Client: The target is a DUF86 domain-containing protein from Actinomycetaceae: MAPPTDPRIVAEALNELADTVAYIVSHGRDTFLARSAESELLYLASCQVVIRLHAMIEDLPKELTISWSDLPLGQVRGMRNRLAHGYLDIDEQMLWKTLANDTLPLITAILARIEE

The starting minibinder is: KKLKKFRIIFRIIFRLFLHIAGLLMDAKEDFDEDTKEVVENQLKTVKKMLKAVKKLAKEEGVEDPKFVKKVIAHFEELVKAIEEEIKELEEEN

Predicted starting complex, target first:
Amino acid sequence: MAPPTDPRIVAEALNELADTVAYIVSHGRDTFLARSAESELLYLASCQVVIRLHAMIEDLPKELTISWSDLPLGQVRGMRNRLAHGYLDIDEQMLWKTLANDTLPLITAILARIEE
Amino acid sequence: KKLKKFRIIFRIIFRLFLHIAGLLMDAKEDFDEDTKEVVENQLKTVKKMLKAVKKLAKEEGVEDPKFVKKVIAHFEELVKAIEEEIKELEEEN
Repeated sequence: MAPPTDPRIVAEALNELADTVAYIVSHGRDTFLARSAESELLYLASCQVVIRLHAMIEDLPKELTISWSDLPLGQVRGMRNRLAHGYLDIDEQMLWKTLANDTLPLITAILARIEE
Repeated sequence: KKLKKFRIIFRIIFRLFLHIAGLLMDAKEDFDEDTKEVVENQLKTVKKMLKAVKKLAKEEGVEDPKFVKKVIAHFEELVKAIEEEIKELEEEN
């Protein structure tokens, strides 16, 4: 079993992930849902945001995350499982709503918890 | 600037390769069907992203098309290397 990652290293990765989320969201809903090459890249990048967010949470020490029951970590795991297996593609509208409404607040909350 | 956009996109793709490499390193001793499925799906995502980047570069134009083509070619070589690694792990398990 690999040792847990230093939370400060995870925090740096989370800040970089937040920049990626901001980049995606900045294009707006219409661009995200368009059927263009750019839209496809934004969709695929959004899938990777969810997958990497889950991985970053799992890299944190369990003694730190065990008390975070008020954060929607189960929802992140569930969405990651759908994306990683490929059977249950998440539709573009649902993924947009996740990135636009939910993802930055969650990253911000995790970062605040790491600094506690 | 258009080249700055592509550098951001390439950074996202590069981080996906790092994730795949980590999965393969962890699987060296136990490459089961669940891990294989995850790795192959992630690799399929890389291939889709590379195809879309090529299309986007053609549609929008870029300041340095040689740089963009060179980076894409290197990523395509990495895809092939990962495919060979998967085959080797399957033959050893």

Consultant: All structures and binding outcomes here are computed, not measured.

Client: Tighter or looser binding after L56P in the binder?

Consultant: Far looser, by prediction. L56, in helix 2, rests against target E38, while the proline design has no reliable pose. Proline lacks a backbone amide hydrogen and probably disrupts the helix. The starting sequence remains our template, the best design so far.

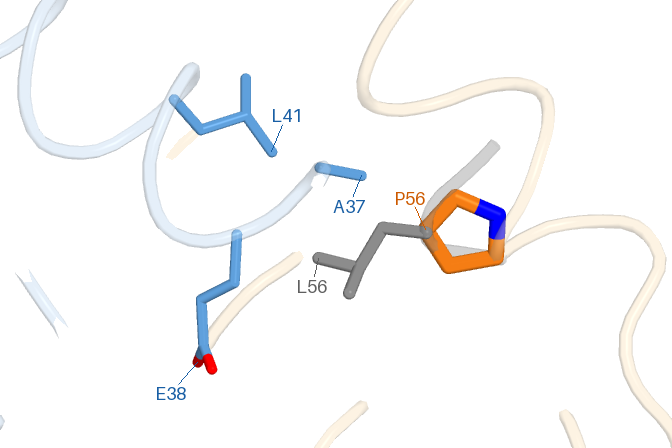
L56P laid onto the template's pose, with the old side chain gray, the new one orange, and target A37, E38 and L41 blue. Here and below, any dashes link polar atoms that lie close in one sampled model; the text follows the consensus of the predictions, so the two can differ.

Client: What's the verdict on E59Y?

Consultant: Unfavourable, with weaker predicted binding. E59, in helix 2, only grazes target A37, yet the tyrosine design cannot be placed with confidence. So faint a contact doesn't explain the loss. We keep E59.

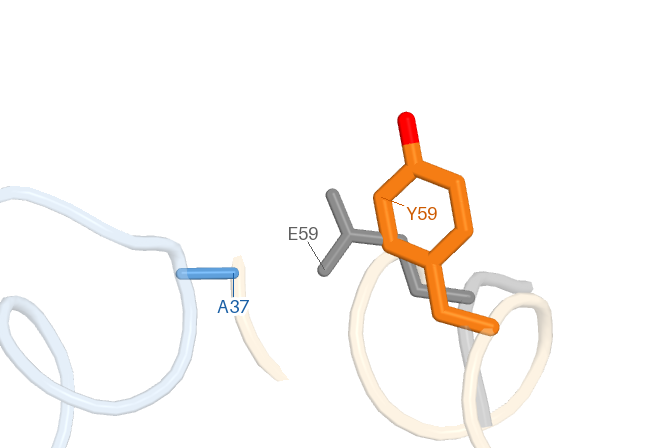
E59Y beside target A37.

Client: How do T45M, K48Y and A52Y together affect the bound state?

Consultant: The modelled complex is greatly destabilised, so the template stands. On helix 2, T45 and K48 lie against target L44, and A52 against target L41. No convincing pose emerges afterwards. Three bulkier side chains may crowd this face, but none can be singled out.

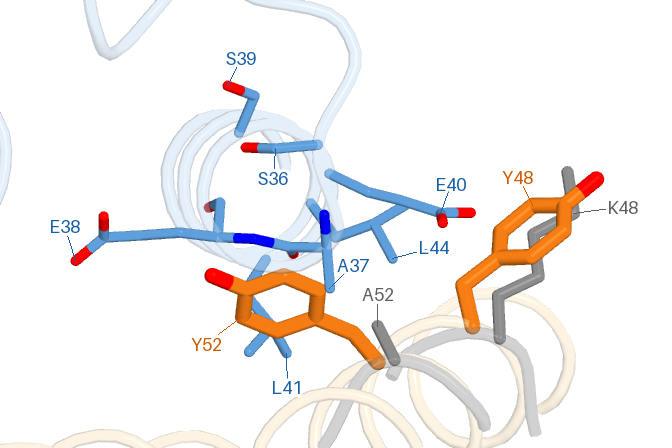
K48Y and A52Y laid onto the template's pose, near target A37, E40, L41 and L44.

Client: Tighter or looser after R15K?

Consultant: Tighter, as predicted. R15, in helix 1, forms a salt bridge with target E16 but also presses against target R52, bringing two positive charges close. Lysine keeps the bridge and the packing without that close approach in this model, so its smaller charged group may ease repulsion here. R15K joins the template.

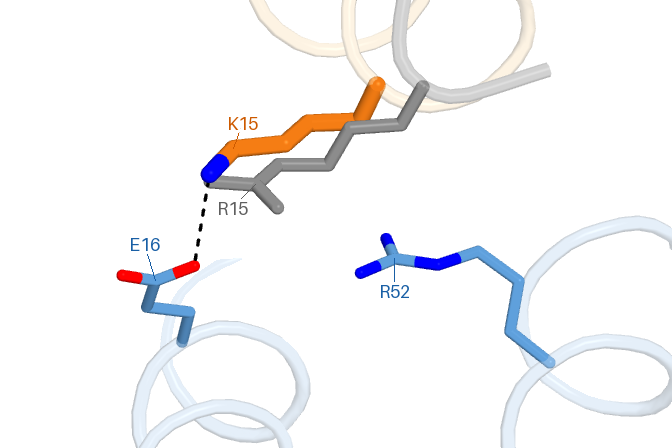
R15K with target E16 and R52.

Client: What's the verdict on T45S?

Consultant: Unfavourable: expected binding weakens. T45 sits against target L44, whereas serine only brushes L44 and Q48, and binder M49 loses its contact with target A45. Threonine's extra methyl group may support the local packing. T45 stays.

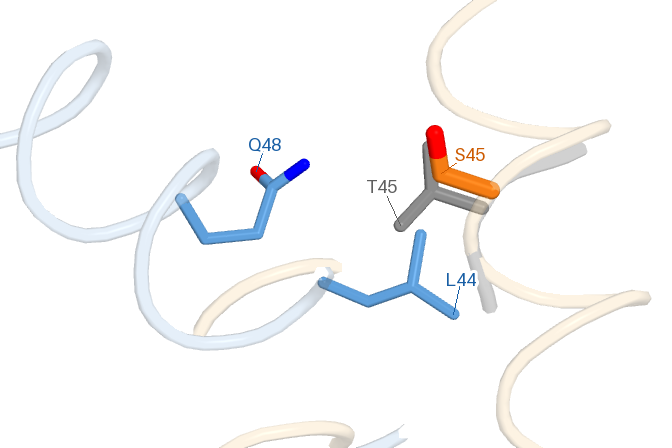
T45S with target L44 and Q48.

Client: How would you characterise the impact of I8L with V38S on the bound state?

Consultant: It is strongly destabilised in the prediction. I8, in helix 1, leans on target Y23, while V38, in helix 2, hardly reaches target A84 and H85. The new design has no dependable pose. Leucine's different branching might fit the aromatic ring poorly, but the two effects aren't separated. Neither mutation is kept.

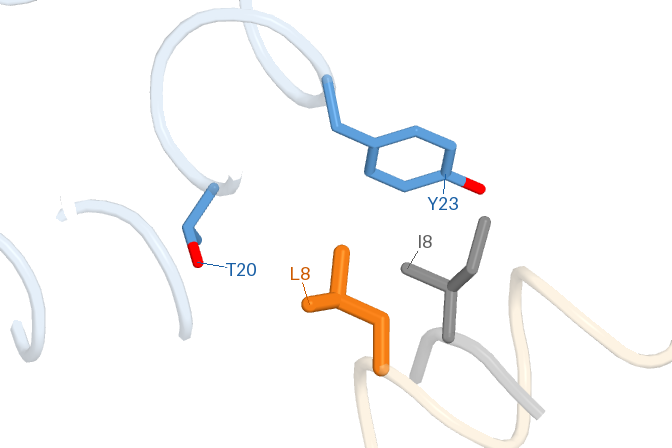
I8L with target T20 and Y23.

Client: Tighter or looser with D34E and T45K?

Consultant: Much looser, the prediction says, and both are dropped. D34, in helix 2, skims target H85, and T45 meets target L44. With both changed, the binder's placement is uncertain. A long, charged lysine may suit that leucine poorly, though D34E could contribute.

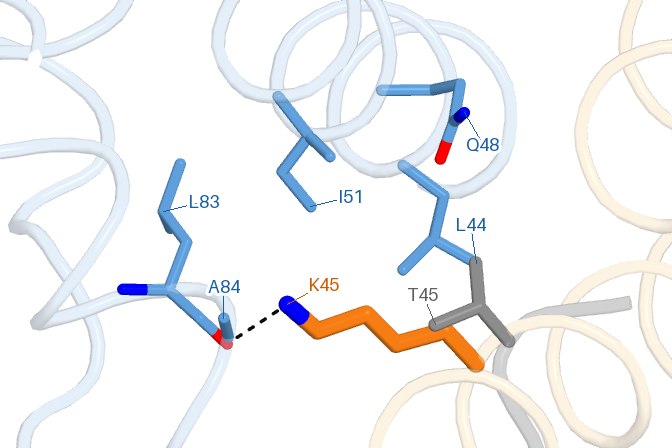
T45K among target L44, Q48, I51, L83 and A84.

Client: And the verdict on H19D?

Consultant: Neutral. Predicted binding is about the same. H19, in helix 1, makes only glancing contact with target I51 and A55, while aspartate forms a salt bridge with target R52. Packing shifts elsewhere: for instance, binder I12 trades target T20 for Q48, and binder T45 and M49 lose target L44 and L41 respectively. Gains and losses may cancel, and the template keeps H19.

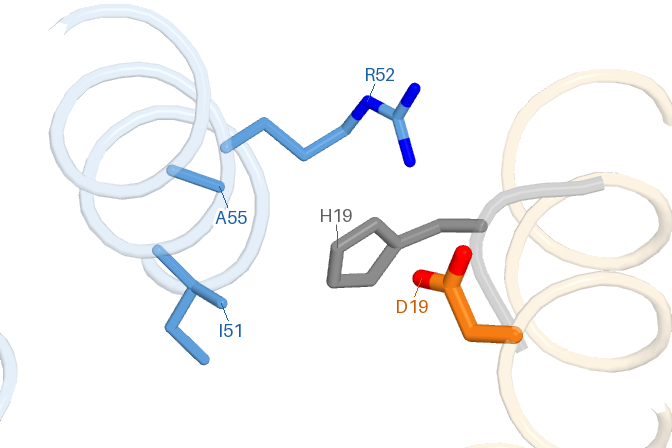
H19D with target I51, R52 and A55.

Client: What do N41V and A52L do to the bound state?

Consultant: They are predicted to stabilise it. Both are in helix 2. N41's hydrogen bond to the backbone of target A84 gives way to valine packing against target G86. Where A52 meets only target L41, leucine spans A37, E40 and L41. That broader nonpolar coverage plausibly helps, although the credit belongs to the pair. Both enter the template.

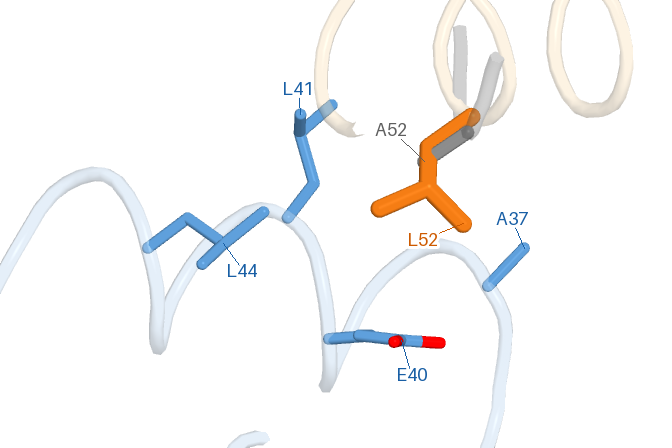
A52L with target A37, E40, L41 and L44.

Client: Tighter or looser after H19D, V38S and V46L together?

Consultant: Tighter in the model. H19 has no lasting target contact in this template, and aspartate again pairs with target R52. Binder positions 38 and 46, in helix 2, make no steady contact before or after. Elsewhere, binder I8, M49 and L56 gain target T20, A45 and L41 respectively, and binder K15's charge is no longer close to target R52, though binder Q42 loses its hydrogen bond to target Q48. Better charge matching and indirect repacking could both matter. All three are carried forward.

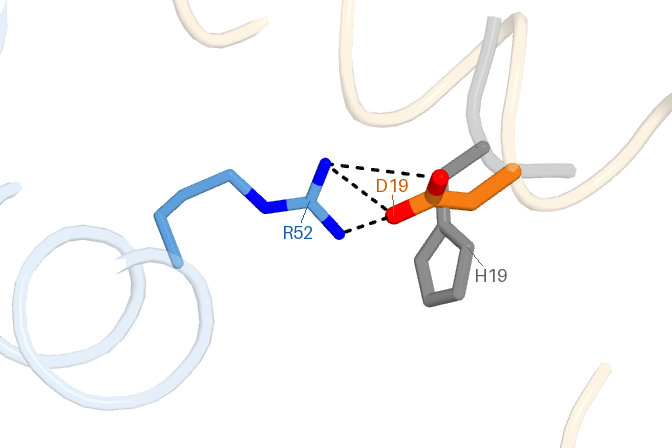
H19D with target R52.

Client: What's the verdict on K15R plus T45S?

Consultant: Unfavourable, with weaker computed binding. Arginine, like lysine, bridges to target E16 and lies against target R52. Serine, like threonine in this template, just grazes target Q48. Binder K48 even gains contact with target E40, so the contacts don't account for the decline. The template is unchanged.

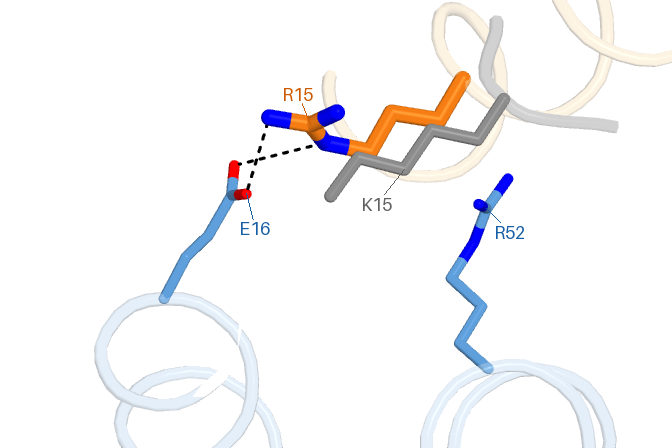
K15R with target E16 and R52.

Client: How does the bound state respond to K15R, T45S and L56M?

Consultant: It is greatly destabilised in the prediction. R15 keeps its bridge to target E16 but brings its charge near target R52, and S45 only brushes target L44 and Q48. L56 covers target A37, E38 and L41, whereas methionine loses A37. L56M is the only difference from the previous design, so it appears to add to the damage, perhaps because branched leucine fills the site better. None is kept.

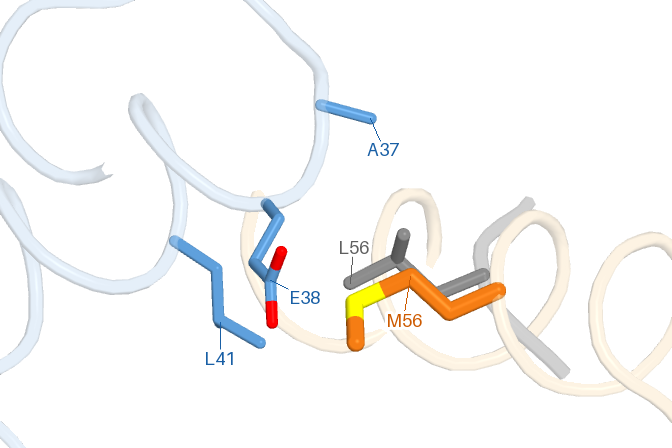
L56M with target A37, E38 and L41.

Client: Tighter or looser with K15R alone?

Consultant: Neither, really, by prediction. Arginine still rests against target R52, now with the like charges close, and loses the bridge to target E16. Those changes look costly, yet make little difference in this template. That points to T45S as the likelier liability when the two are paired. K15 stays.

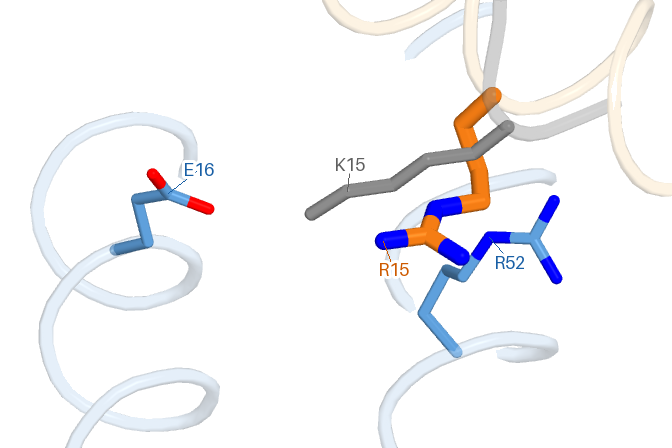
K15R beside target E16 and R52.

Client: What's the verdict on K5R?

Consultant: Favourable: predicted binding improves. K5, in helix 1, touches target Y23 and forms a salt bridge with target E38. Arginine keeps the bridge and lies against target L41 instead. Binder K4 picks up target Y23 and binder K48 meets target E40, while binder V53 and L56 let go of L41. Arginine's longer reach and broad, flat tip may let it serve both the charged and the nonpolar site. K5R joins the template.

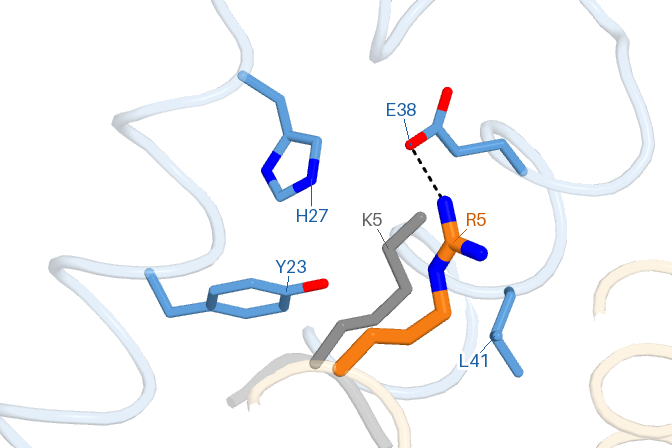
K5R with target Y23, H27, E38 and L41.

Client: How would you characterise the impact of T45S on this template's bound state?

Consultant: The modelled bound state is severely destabilised. Threonine merely skims target Q48, and serine skims L44 and Q48. Binder K4 even gains a salt bridge with target D19, and binder V53 regains target L41. The contacts don't explain so large a drop, though its direction matches the earlier serine designs. We keep T45.

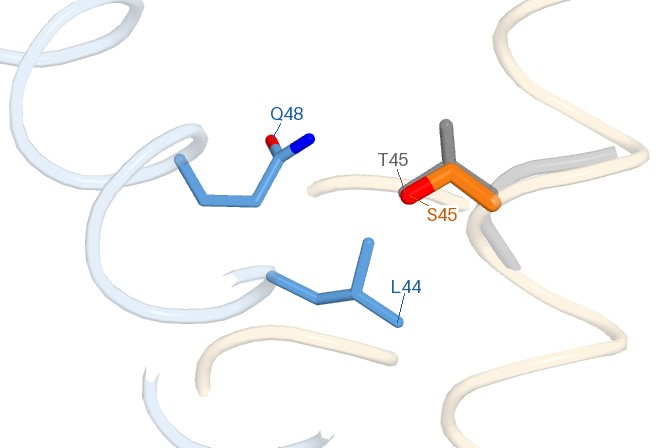
T45S beside target L44 and Q48.

Client: Tighter or looser after I12M, V53A and V71T?

Consultant: Far looser, as computed. I12, in helix 1, nestles against target A45 and Q48, and methionine keeps both while adding T20. Binder position 53, in helix 2, goes from no steady contact to grazing target L41, and position 71, in helix 3, has none either way. Binder R5 loses its packing against L41. A more flexible side chain at 12 or poorer packing within the binder might be responsible, but neither is isolated. The template stands.

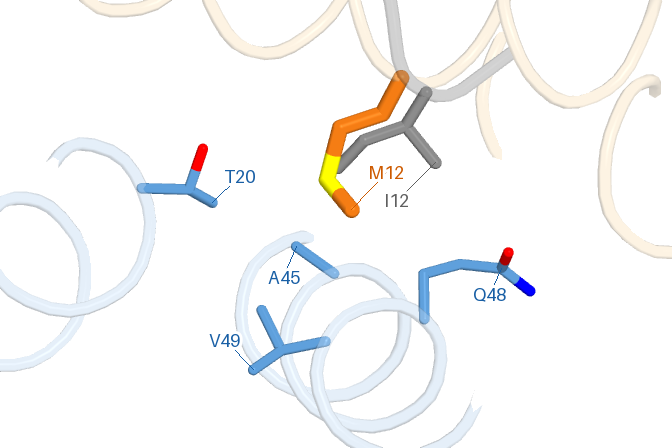
I12M with target T20, A45, Q48 and V49.

Client: Which design is best overall?

Consultant: The one carrying K5R, R15K, H19D, V38S, N41V, V46L and A52L. It is predicted to bind far better than the start, with a confidently modelled interface: KKLKRFRIIFRIIFKLFLDIAGLLMDAKEDFDEDTKESVEVQLKTLKKMLKLVKKLAKEEGVEDPKFVKKVIAHFEELVKAIEEEIKELEEEN

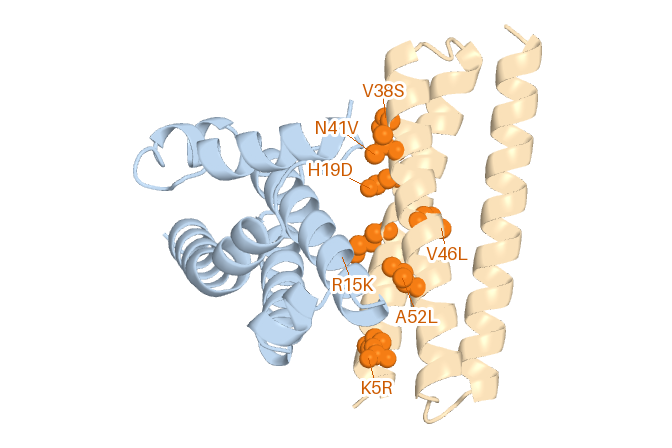
The whole final complex, with the target pale blue, the binder pale orange, and side chains that differ from the start as orange spheres.

Client: So what does this target want from a binder?

Consultant: The predictions favour two helices presenting a nonpolar face edged with positive charge. On binder helix 1, I8 covers target T20 and Y23, I9 meets target L41, I12 meets target A45 and Q48, and L16 also reaches Q48. On helix 2, M49 covers target L41, L44 and A45, while leucines at 52 and 56 share the patch formed by target A37, E38, E40 and L41.

Around that face, basic side chains answer the target's glutamates: binder R5 pairs with E38, R11 and K15 with E16, and K48 with E40. Arginine is preferred to lysine at 5. Lysine beats arginine at 15 in one template and roughly ties in another. Binder L52 and D19 improve the predictions only as parts of groups, and D19's bridge to target R52 is not among the final model's contacts.

The predictions also favour keeping binder T45 and E59, however slight their contacts look. They argue against serine at 45, tyrosine at 59, proline and probably methionine at 56, and enlarging 45, 48 and 52 all at once. Designs replacing I8 or I12, or putting lysine at 45, also fare badly, though each carries other mutations that may share the blame.